# Tuning a nanobody against a TUDOR domain protein

The target was the hypervirulence associated protein TUDOR domain-containing protein.

Target sequence: MKRGDRVSWIYQGKRTFGVITSIGGKRASIKGPSGGTVTRVGSDDDPIVRIKSESTGNAVLKKRSEVKAAPKRR

Starting nanobody, numbered sequentially along the chain rather than by an antibody scheme: QVQLQESGGGLVQPGGSLRLSCAASGFTSDDYFMSWVRQAPGEGREWVSSIDSITGSTYYADSVKGRFTIARDNVKNTLYLLMDSLKSDDTAVYYCARYDVSHGSLSWGQGTQVTVSS

Modelled complex:
């Protein structure tokens, strides 16, 4: 799992997609779309991934275990 | 479905205090980041403060540190901004925003006016 990989997760009963922008370590942060900094903490075995949501265009933080690999579009 | 309603704004003298409230409804997830953002006349939006639902951590812009306090009542689903030692530069419309960190959706309230004038 690496930058540029397409991933999916379930949100409100629907499969939702995004593209990995980076793999964080145990700790990862993003700038919130309204400002400020959002930080999430995973573990060495389950690091935080930064994702750009395909549906919203906004950043998402999830643990690696919370997402599945998805086929690239095209 | 997420609705945010701000209240508590008004006219106050320099050095005064106000408490803003943001009532939230139409919940979707527990993984969110809520913020206060302000906009003065003729200016862009300026981030003021945020609170993280997961960690409980609070964050402040340098311009308000030590004067403003953000807090959340999880039972009432209400976000607060306690503003002390108010200055004329704090005059703005204050907006509440809710960011779903797990999905990337962003919701805004309609704003509440704060005016600091002698």
């Amino acid at each position: 799992m690496k930058r540029g990989d397409r991933v999916s997760w379930i949100y409100q009963g629907k499969r939702t997609f995004g593209v990995i922008t980076s793999i964080g370590g145990k700790r990862a942060s993003i700038k919130g779309p309204s400002g400020g900094t959002v930080t999430r903490v995973g573990s060495d075995d389950d690091p935080i991934v930064r994702i750009k949501s395909e549906s919203t265009g906004n950043a998402v933080l999830k643990k690696r275990s919370e997402v599945k690999a998805a086929p690239k579009r095209r | 479905q997420v609705q945010l309603q701000e209240s508590g704004g008004g006219l106050v003298q320099p050095g005064g205090s106000l408490r803003l409230s943001c009532a939230a409804s139409g919940f979707t997830s527990d993984d969110y980041f809520m913020s206060w953002v302000r906009q003065a006349p003729g200016e862009g939006r300026e981030w003021v403060s945020s609170i993280d639902s997961i960690t409980g951590s609070t964050y402040y812009a340098d311009s308000v540190k030590g004067r403003f306090t953000i807090a959340r009542d999880n039972v009432k689903n209400t976000l607060y901004l306690l503003m002390d030692s108010l200055k004329s530069d704090d005059t703005a419309v204050y907006y509440c925003a809710r960011y779903d960190v797990s999905h990337g959706s962003l919701s805004w309230g309609q704003g509440t006016q704060v005016t600091v004038s002698s």

All structures and changes in binding described here were computed predictions, and none was checked by experiment.

## CDR2 and CDR3

The first step changed Asp52 to Thr in the nanobody's second binding loop, CDR2, where the aspartate formed a salt bridge with target Arg40. Predicted binding was far weaker, and the starting sequence remained the working design. The model could not place the variant reliably, probably because a neutral threonine could not supply the charge that had paired with the arginine.

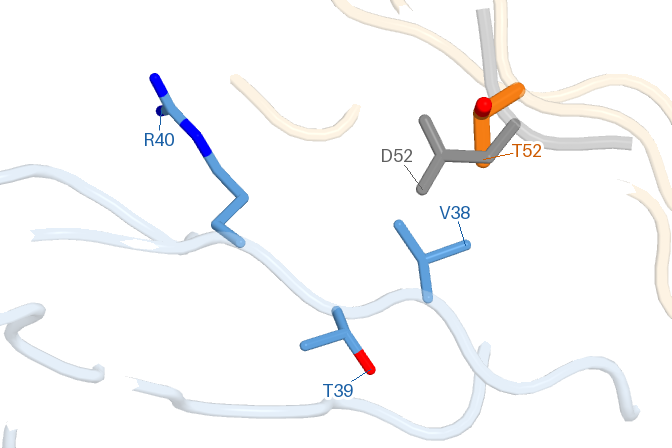
Asp52 to Thr, with the old side chain in gray, the new one in orange, and target Val38, Thr39 and Arg40 in blue. In every panel, a dashed line is a polar contact in that particular model; the description keeps to bonds found in a majority of the models.

Next came His103 to Leu in CDR3, where the histidine rested against target Tyr11. Predicted affinity rose, and Leu103 joined the working design. The leucine kept the Tyr11 contact and added backbone hydrogen bonds with target Ser53 and Thr56. Elsewhere, binder Phe27 settled against target Gln12, and binder Ser102 against Tyr11. Removing the ring may have let the loop sit more snugly.

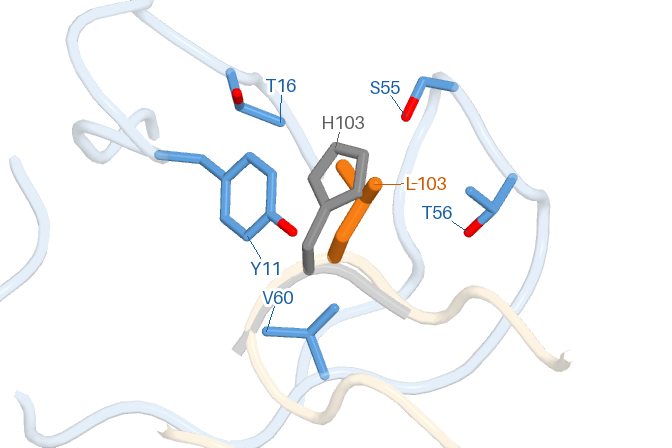
His103 to Leu, among target Tyr11, Thr16, Ser55, Thr56 and Val60.

## Around CDR1

The following step combined Phe27 to Gln in CDR1 with Asp52 to Tyr. The phenylalanine had leaned on target Gln12, while the aspartate paired with target Arg40. The result was a large predicted loss, and neither replacement was kept. No dependable complex emerged. The two effects could not be separated, although the earlier Thr52 result suggested that losing the salt bridge might have been enough.

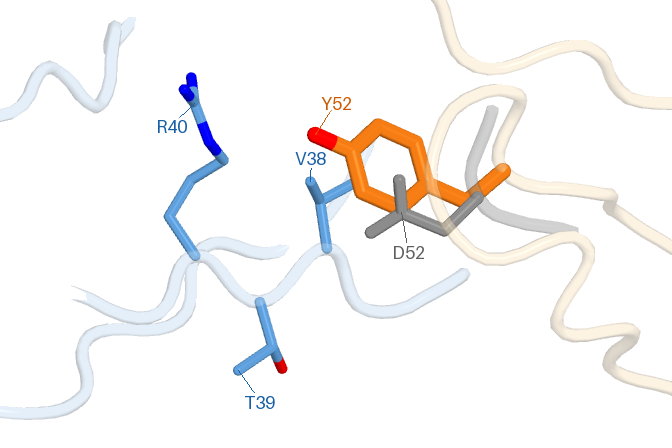
Asp52 to Tyr, beside target Val38, Thr39 and Arg40.

Asp31 to Tyr altered another salt bridge partner of target Arg40, this time in CDR1. By the model, the variant was much less likely to bind, so Asp31 stayed. Its position on the target was uncertain. An arginine can share its charged tip between neighboring carboxylates, and this one seemed to need both aspartates, though tyrosine's bulk could also have hurt.

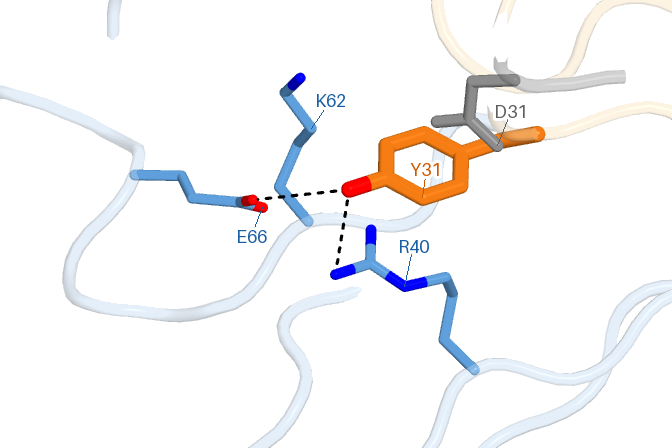
Asp31 to Tyr, with target Arg40, Lys62 and Glu66.

Nearby, Ser29 to Phe replaced a small CDR1 residue that only grazed target Tyr11 and Gln12. Predicted affinity fell sharply, and the serine was retained. With no trustworthy structure for the variant, the cause was unclear. One possibility was that a large, rigid ring could not fit without disturbing the loop or its approach to the target.

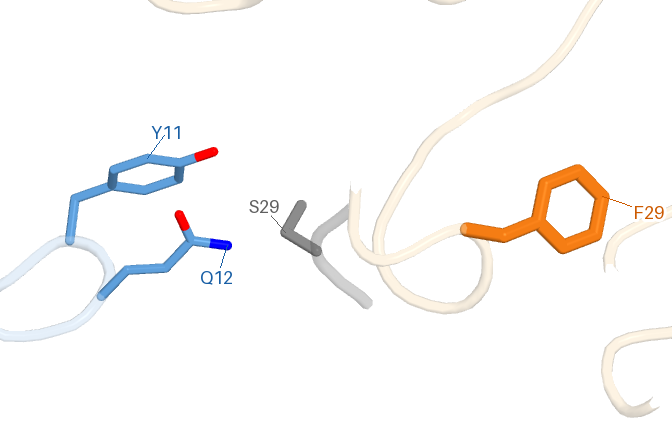
Ser29 to Phe, overlaid on the earlier design's pose near target Tyr11 and Gln12.

## The surface around target Tyr11

Back in CDR3, Leu103 to Asn changed a residue that lay against target Tyr11 and made backbone hydrogen bonds with target Ser53 and Thr56. Predicted binding was stronger, and Asn103 was carried forward.

Asparagine preserved those contacts while others shifted. Binder Tyr99 packed against target Ile30 and Val38 instead of Asn58, binder Phe27 eased away from target Gln12, and binder Val101 from target Arg40. A polar side chain may have suited the nearby serine and threonine better, but the contacts offered no clear explanation.

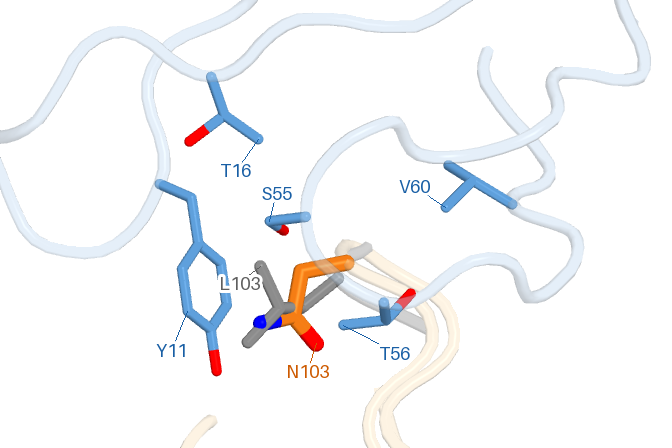
Leu103 to Asn, surrounded by target Tyr11, Thr16, Ser55, Thr56 and Val60.

Ser102 to Asp came next. This CDR3 serine touched target Tyr11 and had a backbone hydrogen bond with target Trp9. The step brought a predicted loss and was set aside. Aspartate kept both interactions and added a salt bridge to target Lys62, but the backbone hydrogen bond between binder Val101 and target Leu61 disappeared. The new charge pair apparently did not make up for disturbing that main-chain pairing.

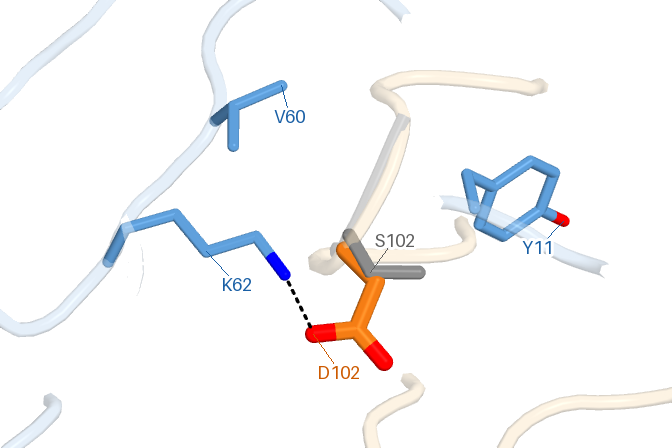
Ser102 to Asp, near target Tyr11, Val60 and Lys62.

Phe27 to Tyr added a hydroxyl to the CDR1 ring, which by then only brushed target Gln12. Predicted affinity was about the same, and the working design kept Phe27. The tyrosine made fuller contact with Gln12, which suggested that packing there was worth little.

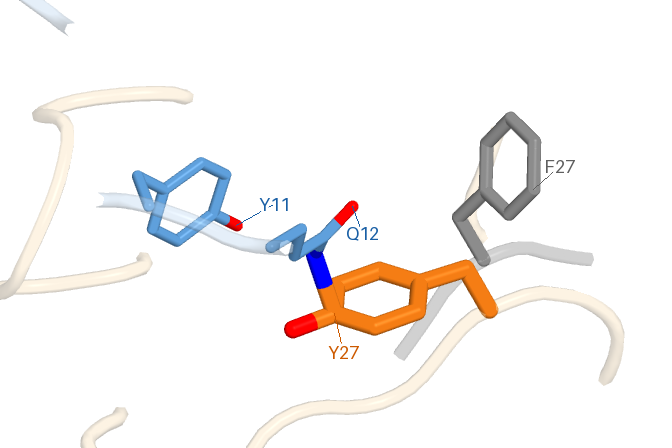
Phe27 to Tyr, next to target Tyr11 and Gln12.

Asn103 to Ser shortened the CDR3 residue that met target Tyr11 and shared backbone hydrogen bonds with target Ser53 and Thr56. The model found the variant about as likely to bind, so Asn103 remained. Serine held on to Tyr11 and Ser53 but lacked the Thr56 bond. Either small polar residue seemed adequate here.

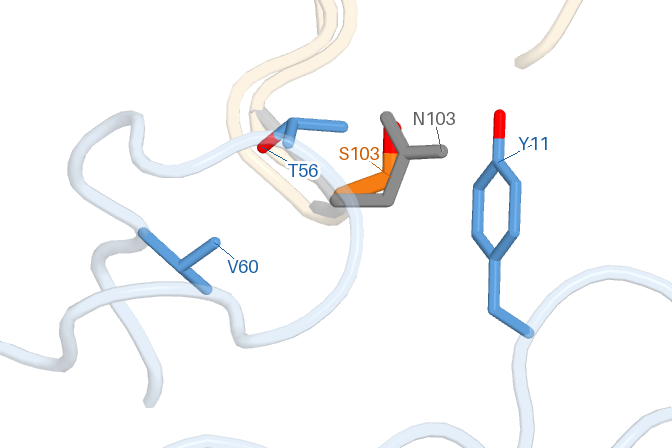
Asn103 to Ser, with target Tyr11, Thr56 and Val60.

## Light contacts in CDR3 and CDR1

Ser105 to Thr added a methyl group to a CDR3 residue in faint contact with target Thr56. Predicted binding weakened, leaving the working design unchanged. The threonine only skimmed target Tyr11 and Thr56, while binder Tyr99 gave up target Ile30 and Val38 and returned to Asn58. In this version of the loop, the branched side chain may have nudged its neighbors without adding useful contact of its own.

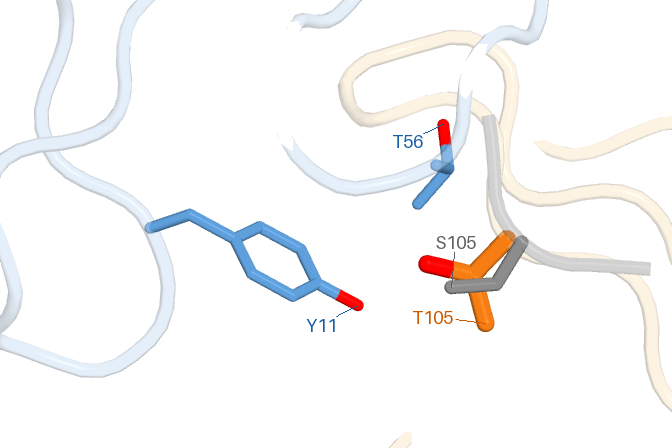
Ser105 to Thr, alongside target Tyr11 and Thr56.

At the end of CDR1, Ser35 to Asn enlarged a residue that just reached Ser34 and Gly35 in a target loop. There was no clear predicted gain or loss, and the serine stayed. Asparagine made only slight contact with Ser34, and binder Tyr99 traded target Val38 for Asn58. The longer side chain appeared to fit without finding a useful partner.

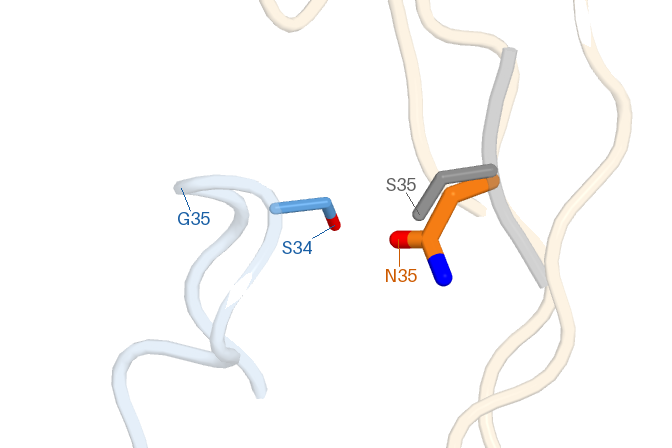
Binder Ser35 to Asn, beside target Ser34 and Gly35.

Ser29 to Glu put a negative charge at the CDR1 position that lightly touched target Tyr11 and Gln12. Predicted affinity fell, and the replacement was dropped. Glutamate packed against both residues, so extra contact alone was no benefit. It may have lost some surrounding water without gaining a positive partner. Together with the Phe29 result, this pointed to a preference for a small side chain.

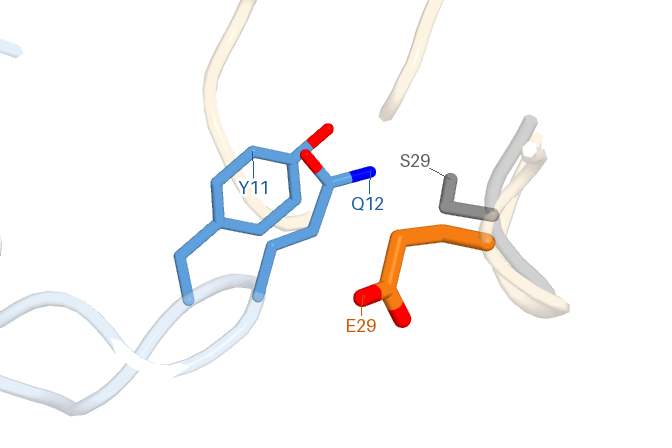
Ser29 to Glu, near target Tyr11 and Gln12.

## CDR3 along the target's strands

One step paired Tyr99 to Thr with Val101 to Ile, both in CDR3. The tyrosine had packed against target Ile30, Pro33 and Val38 and hydrogen bonded to the backbone of target Ala59. The valine had touched target Val38 and Leu61, pairing its backbone with the latter. Predicted binding was much weaker, and both replacements were discarded.

The model found no convincing bound arrangement. Threonine probably lacked the tyrosine's reach, and isoleucine may have crowded its site, but neither could be blamed individually.

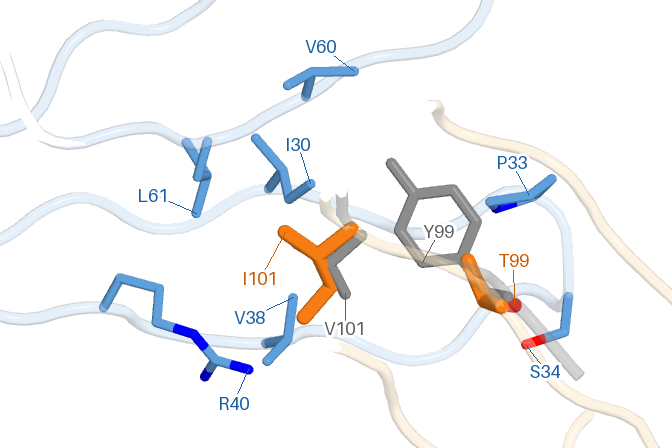
Tyr99 to Thr and Val101 to Ile, with target residues including Ile30, Pro33, Val38 and Leu61.

Tyr99 to Arg exchanged that same ring, with its packing around target Pro33 and its bond to target Ala59, for a long, charged chain. This gave a large predicted loss, so Tyr99 stayed. The variant could not be positioned with confidence. Arginine offered length and hydrogen bond donors, but was presumably a poor substitute for an aromatic ring on a largely nonpolar patch.

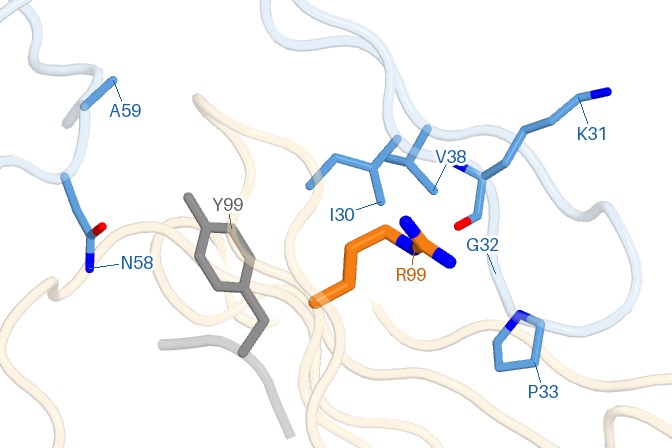
Tyr99 to Arg, with target residues including Ile30, Pro33, Val38, Asn58 and Ala59.

Another CDR3 step combined Ser102 to Tyr with Ser105 to Thr. Ser102 had contacted target Tyr11 and formed a backbone hydrogen bond with target Trp9, while Ser105 scarcely reached target Thr56. Predicted affinity rose, and both replacements entered the working design.

Tyr102 took different partners, lying against target Arg40, hydrogen bonding to it, and making a backbone hydrogen bond with target Lys62. Thr105 only grazed target Tyr11 and Thr56. Farther away, binder Phe33 gained contact with target Gly32, framework Trp47 met target Ser34, and binder Ser50 bonded to the backbone of target Gly35. Binder Tyr99 lost its packing with target Ile30 and Val38, and binder Asp100 its hydrogen bond to Tyr11.

Since Thr105 alone had been unfavorable, the tyrosine's reach to Arg40 was a plausible explanation. However, Tyr102 was never tried alone, so the predicted gain belonged to the pair.

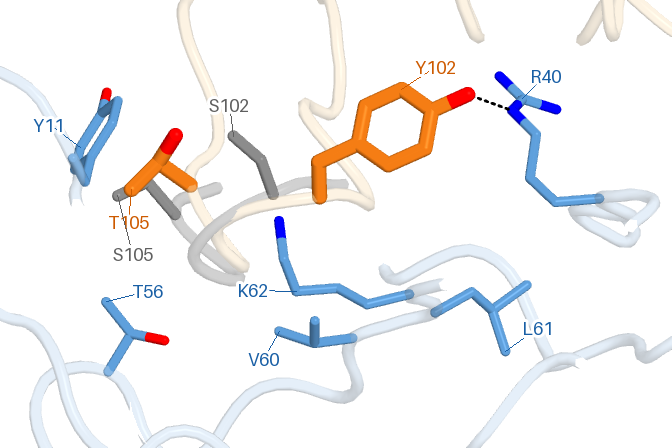
Ser102 to Tyr and Ser105 to Thr, with target residues including Tyr11, Arg40, Thr56 and Lys62.

Tyr99 to Val placed a short nonpolar residue where the ring now touched target Pro33 and Asn58 and still bonded to the backbone of target Ala59. By the model, this variant was far less likely to bind, and it was not kept. No reliable complex was obtained. Nonpolar character alone seemed insufficient, as valine had neither the ring's reach nor its hydroxyl.

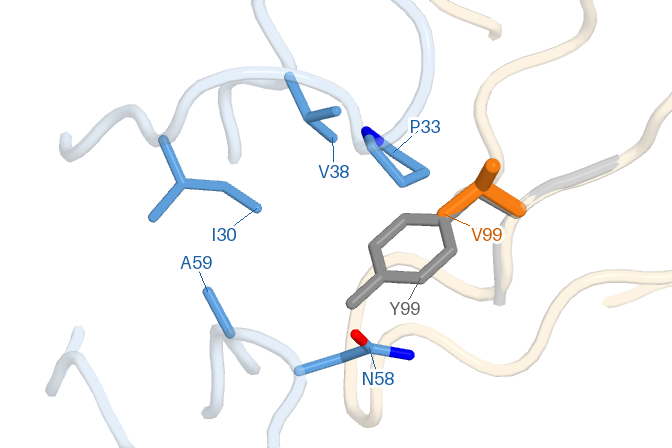
Tyr99 to Val, overlaid on the earlier design's pose near target Ile30, Pro33, Val38, Asn58 and Ala59.

## The whole interface

The best design carried Ser102 to Tyr, His103 to Asn and Ser105 to Thr, and its predicted binding was far stronger than that of the starting nanobody. Its interface was modelled with confidence.

Final sequence: QVQLQESGGGLVQPGGSLRLSCAASGFTSDDYFMSWVRQAPGEGREWVSSIDSITGSTYYADSVKGRFTIARDNVKNTLYLLMDSLKSDDTAVYYCARYDVYNGTLSWGQGTQVTVSS

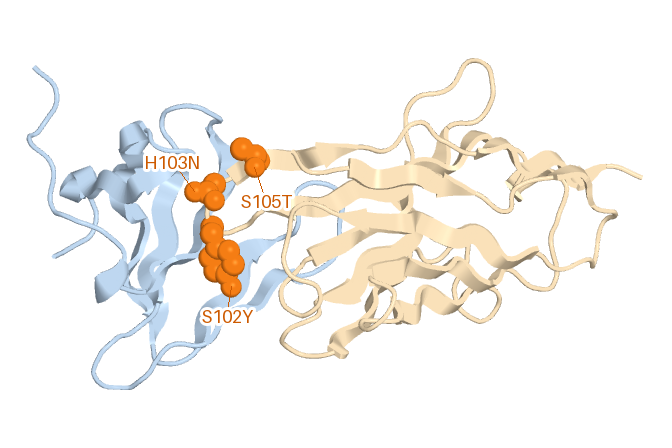
The final complex, with the target in pale blue, the binder in pale orange and the side chains that differ from the start as orange spheres.

The predictions favored a binder that surrounded target Arg40. Binder Asp31 and Asp52 supplied negative charge, Ile54 and Val101 supplied packing, and Tyr102, introduced together with Thr105, added a ring and a hydrogen bond. Binder Phe33, Trp47 and Tyr59 laid aromatic side chains along the target stretch from Gly32 to Val38, although these positions were never varied.

In CDR3, the model preferred tyrosine at 99, able to pack against target Pro33 while reaching the backbone of target Ala59. A small polar residue suited 103, where the final asparagine touched target Tyr11 and hydrogen bonded to target Trp9. Backbone hydrogen bonds also tied binder Val101 to target Leu61, and binder Gly104 to target Thr56 and Asn58.

The predictions argued against removing the binder's charge at 31 or 52, replacing Tyr99, enlarging Ser29, putting aspartate at 102, or introducing Thr105 alone. They favored keeping the charge pairs and backbone bonds intact, since an extra contact did not reliably bring a predicted gain.